# Designing an antibody Fv against a Holliday junction resolvase

The target is a bacterial Holliday junction resolvase: MTNSRDKGARNERAWASYCRQEGYTLTTRGCQFSGGPDSPDIATGDPELERIHFEVKSGKRINVWSAIAQAEKDRAVGRLAVCPLHRDYYDWIVAMPANDWFRMLRGDHLNNSTP

The starting Fv, numbered sequentially along each chain, is: VH: QVQLPESGPRLVKPSETLSLTCSVSGELSEDDEYILTWIRQHPGKGLEWIGNILNDEFTDYSPSLKTRLTISIDTSKNQFYLRLNSATAADTAVYYCARLYPDPDSGGTVYFFFLVWGQGTTVTVSS VL: DIVMTQSPLSLPVTPGEPASISCRSSQSLLTALGKIRLDWYLQKPGQSPQLLIYLASNRASGVPDRFSGSGSGTYFTLKISRVEAEDVGVYYCMQIYKAPFTFGQGTKVEIK

All structures and binding changes described here are computational predictions, and none has been checked by experiment.

## CDR-H3 and CDR-L3

What does VH V110T do in CDR-H3? The modelled interface deteriorates. Valine grazes target E50 and R79, whereas the similarly sized but polar threonine only brushes target T44. VL I96 also loses contact with target L26. Such faint local contacts explain little, and the starting design remains the parent sequence.

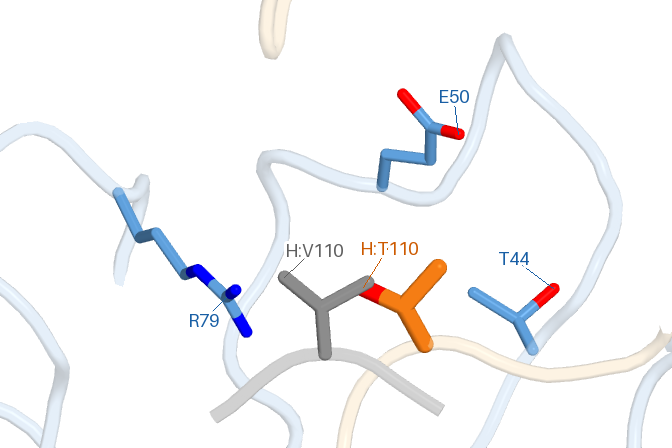
VH V110T near target T44, E50 and R79, with the old side chain gray, the new one orange and target residues blue. These views use one predicted model apiece and draw its polar contacts as dashes; the text counts only contacts that most of the models share.

How does VH F114Y fare together with VL Y97T? The pair is predicted to weaken binding greatly. VH F114 has no stable contact to lose, but VL Y97 rests against target P47, and the variant cannot be placed reliably. Aromatic rings stack well on proline, so losing this one may matter, though either replacement could be responsible.

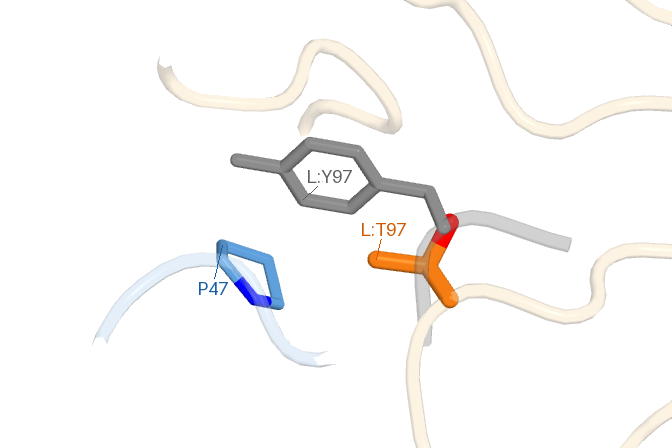
VL Y97T beside target P47.

What if two CDR-H3 prolines go, through VH P102L and P104Q? The score is about level. VH P102 only skims target F33, while leucine meets both C31 and F33. Glutamine also reaches F33, from a previously unengaged position. The pose shifts and adds backbone hydrogen bonds to target R13 and R79, but more contacts bring no net gain, and the prolines stay.

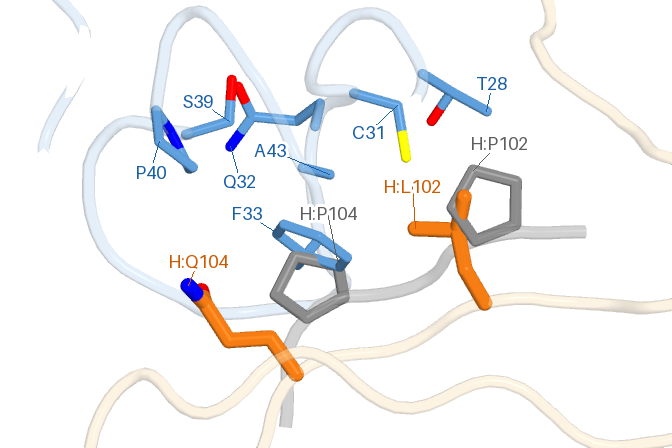
VH P102L and P104Q near target C31, Q32 and F33.

## CDR-L1 and the other contact loops

Can lysine stand in for arginine, with VL R37K in CDR-L1? The modelled interaction gets weaker. Arginine lies against target G45 and forms a salt bridge with E50, while the lysine variant finds no dependable pose. Both are positive, so the reach and hydrogen-bonding geometry of the guanidinium group probably count too.

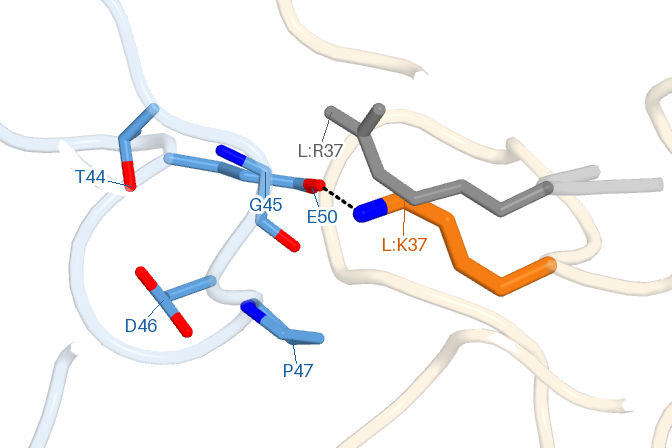
VL R37K near target G45 and E50.

What follows from VH D56I in CDR-H2 plus VL Y97H? This combination is computed to be highly unfavorable, and its placement is uncertain. Isoleucine cannot reproduce the aspartate's salt bridge to R20 on a target helix, and histidine offers target P47 a smaller, more polar ring. Either loss could contribute.

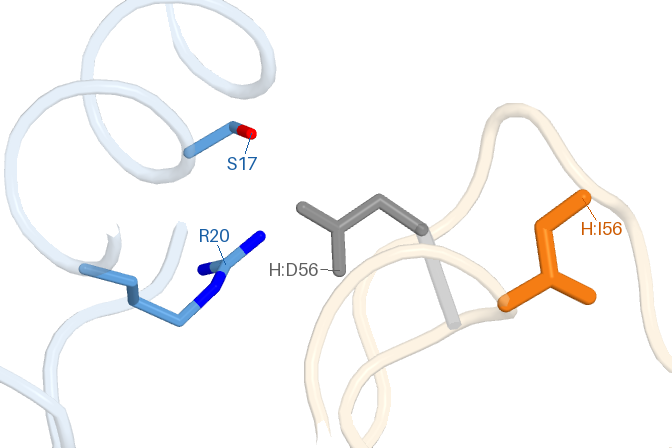
VH D56I, laid onto the parent's pose, near target S17 and R20.

How is a larger side chain received in CDR-H3, with VH L100Y? It is far inferior by the score. Leucine makes only glancing contact with target L26, and tyrosine yields no trustworthy complex. The ring may crowd the interface or disturb its own loop, but the contacts do not settle this.

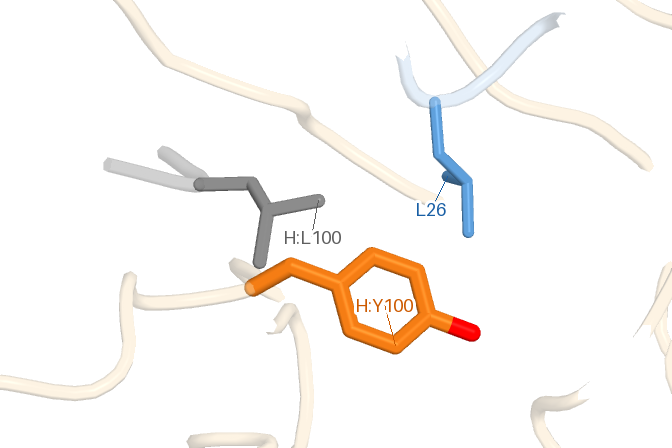
VH L100Y beside target L26.

Does one methyl group matter in VL T31S? The modelled interface deteriorates sharply. Threonine both hydrogen-bonds to target E50 and nestles against it. Serine keeps the hydroxyl, yet no reliable pose emerges, suggesting that the methyl supplies packing or holds the hydroxyl in position.

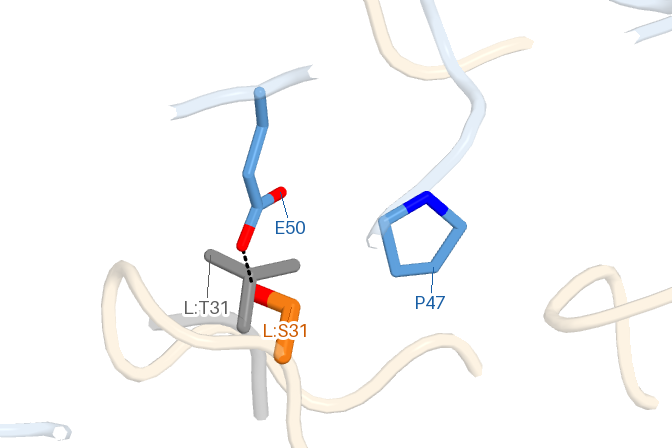
VL T31S near target P47 and E50.

## The CDR3 loops again

What comes of VH P102T with D103M? Predicted binding is essentially unchanged. Position 102 trades its slight touch on target F33 for a backbone hydrogen bond to Q32. Methionine settles against F33, where aspartate had no consistent partner. This target loop seems to accept varied chemistry without rewarding it, and the pair is set aside.

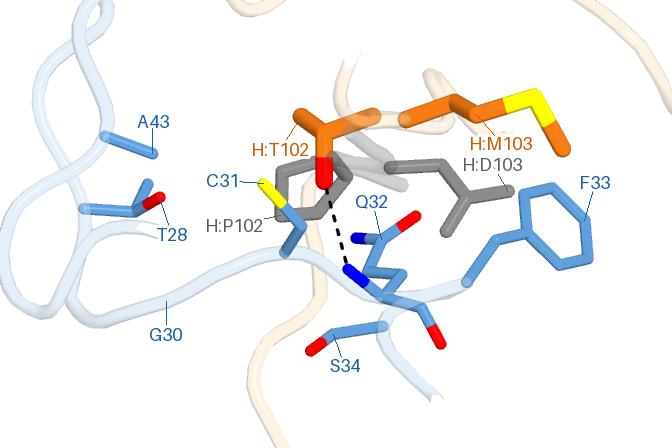
VH P102T and D103M near target Q32 and F33.

And VL I96N, in CDR-L3? It is predicted to weaken binding severely. Isoleucine sits against target L26, a hydrophobic loop residue also met by VH F113 and VL F101. The asparagine variant has no dependable placement, plausibly because a polar amide suits this oily cluster poorly. The parent sequence is still the starting one.

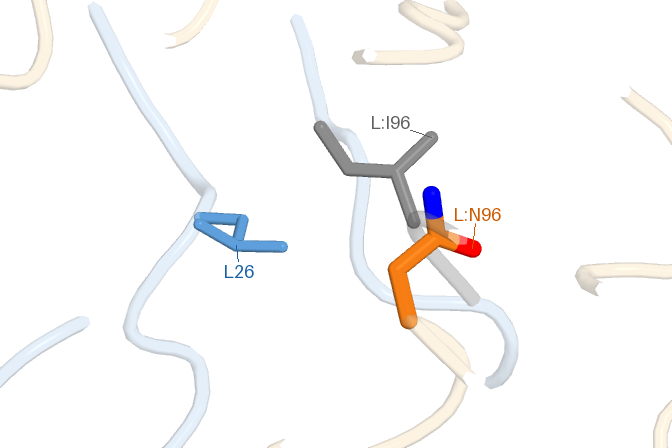
VL I96N beside target L26.

What about VH P104V on its own? The modelled interaction gets stronger. Neither proline nor valine holds a steady target contact in this round, but the pose shifts, bringing VH V110 against target A43 and VH F112 against T44, both on a strand. Valine may let the loop settle differently. Those contacts also appeared with P102T and D103M without benefit, so they are an incomplete explanation. P104V enters the parent sequence.

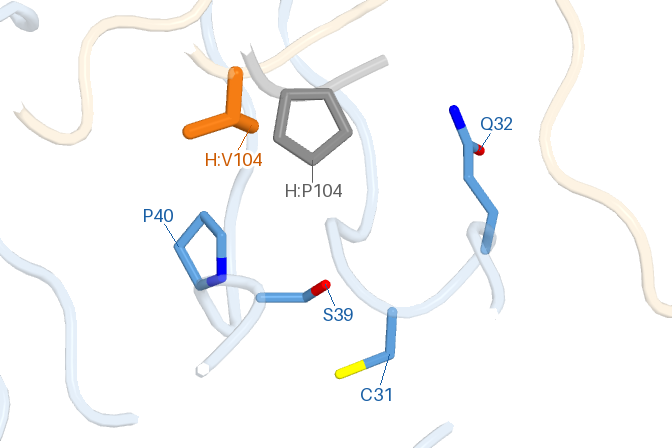
VH P104V near target C31, Q32, S39 and P40.

## CDR-L1 and the region around target E50

How do VL L33K and R37S fare on this new parent? The pair is computed to be very unfavorable, leaving no reliable pose. VL L33 lies against target E50 and R51, with a backbone hydrogen bond to E50, and lysine would bring positive charge close to R51. Serine cannot keep the arginine's salt bridge to E50 and is probably too short for its hydrogen bond to the G45 backbone. The two effects cannot be separated.

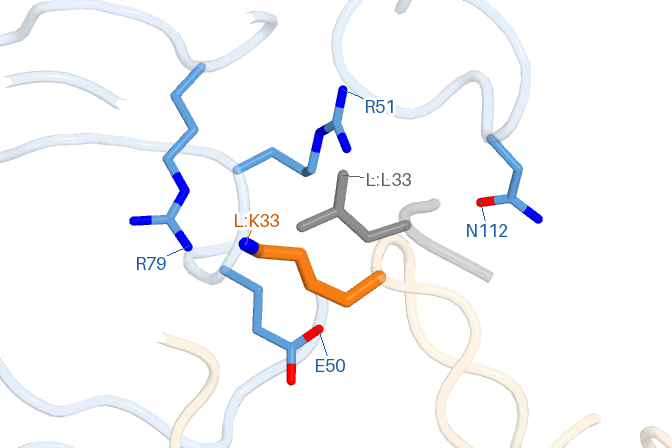
VL L33K near target E50 and R51.

What happens when VH V110T returns alongside VL A32P? The modelled interface improves. Like alanine, proline contacts target R51 and L110, but it exchanges N111 for P47, and its ring may stiffen CDR-L1. Threonine keeps valine's contact with target A43 and gives up T44. Elsewhere, VH Y101 gains target F33, and VH E33 and P102 gain C31. V110T alone was unfavorable on a different parent, which hints at a role for proline without isolating it. Both replacements are carried forward.

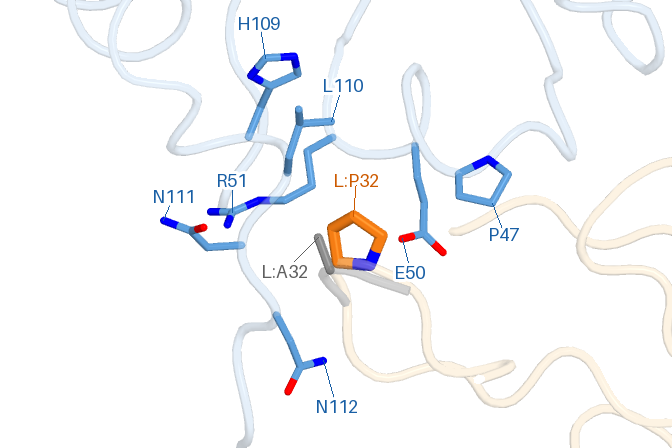
VL A32P near target P47, R51 and L110.

## CDR-H1 and the target's arginines

What is the effect of VH E33D in CDR-H1 with VH F112W in CDR-H3? The pair scores about the same as the parent sequence. Glutamate forms a salt bridge with target R13 and touches R29 and C31. The shorter aspartate bridges to R20 instead and hydrogen-bonds to the R29 backbone. Tryptophan contacts target T28, leaving phenylalanine's site on L26, T44 and G45. Gains and losses may cancel, and neither replacement is kept.

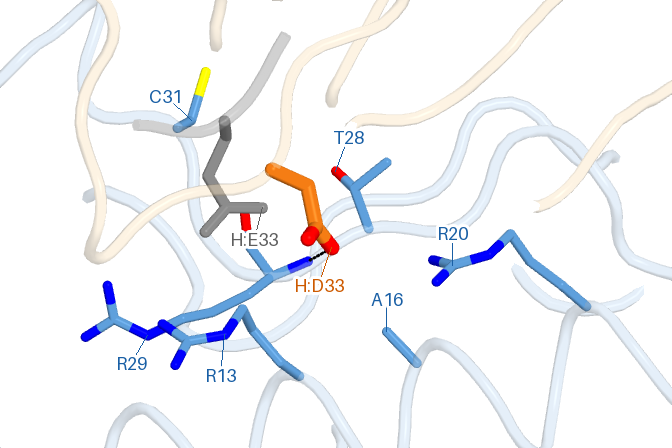
VH E33D near target R13, R20, T28 and R29.

What if the charge is reversed, with VH E33R? Predicted binding hardly moves. Arginine retains only the contact with target C31, and VH Y101 and P102 lose their hold on F33. New contacts, including VH D32 with target R13 and VH I35 with L26, may compensate. The parent sequence stands.

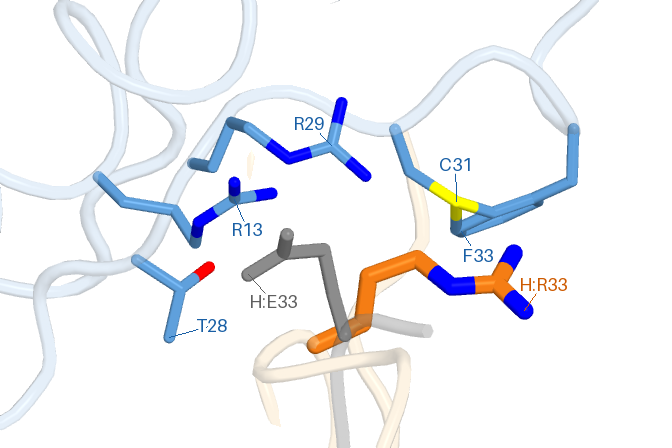
VH E33R near target R13, R29 and C31.

And if the charge is removed, with VH E33Q? The result is again computed to be neutral. Glutamine touches target R13 and T28 and hydrogen-bonds to the R29 backbone, while CDR-H3 loses contacts with Q32 and F33. Acidic, basic and neutral residues all fare alike, so the R13 salt bridge appears dispensable. Glutamate stays.

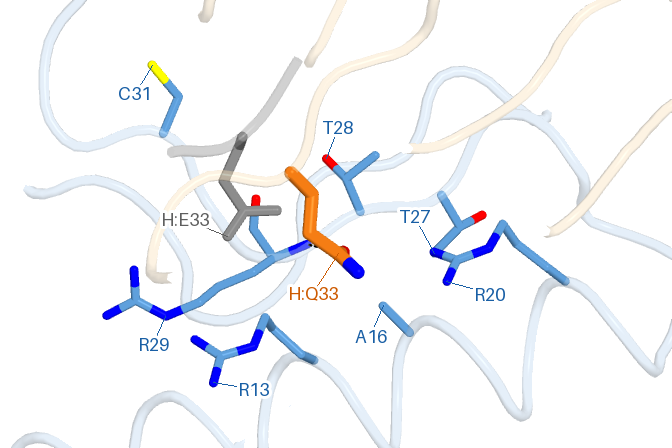
VH E33Q near target R13, T28 and R29.

## What this target wants

The best design carries VH P104V, VH V110T and VL A32P. It is far superior to the start by the score, although its modelled interface is only moderately confident. Its sequence is: VH: QVQLPESGPRLVKPSETLSLTCSVSGELSEDDEYILTWIRQHPGKGLEWIGNILNDEFTDYSPSLKTRLTISIDTSKNQFYLRLNSATAADTAVYYCARLYPDVDSGGTTYFFFLVWGQGTTVTVSS VL: DIVMTQSPLSLPVTPGEPASISCRSSQSLLTPLGKIRLDWYLQKPGQSPQLLIYLASNRASGVPDRFSGSGSGTYFTLKISRVEAEDVGVYYCMQIYKAPFTFGQGTKVEIK

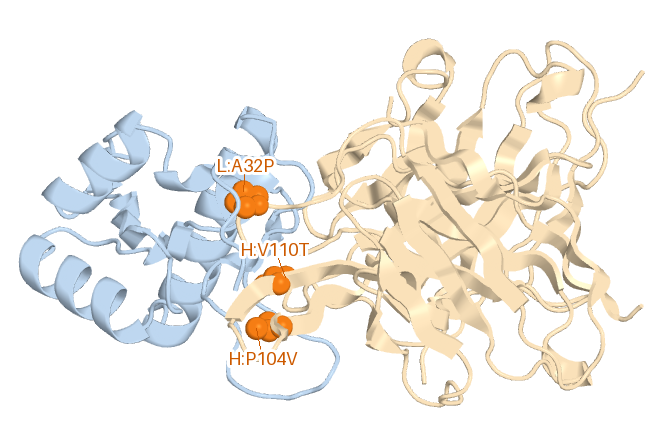
The final complex, with the target pale blue, the binder pale orange and side chains that differ from the start as orange spheres.

The predictions favor a precise fit around target E50, with threonine at VL 31 and arginine at VL 37. Even serine and lysine are inadequate substitutes. Beside target L26, they favor a hydrophobic VL I96 and leucine over the bulkier tyrosine at VH 100. VL L33 against R51, aromatic VL Y97 against P47 and acidic VH D56 facing R20 also look worth preserving, though each was changed only within a pair.

Modelled gains come from compact residues within the loops: valine at VH 104, which in the final model reaches target Q32, S39 and P40, and proline at VL 32 together with threonine at VH 110. VH 33 tolerates varied polar side chains. Above all, the predictions argue against trimming the partners of E50, putting a polar side chain against L26, or assuming that extra contacts make a better design.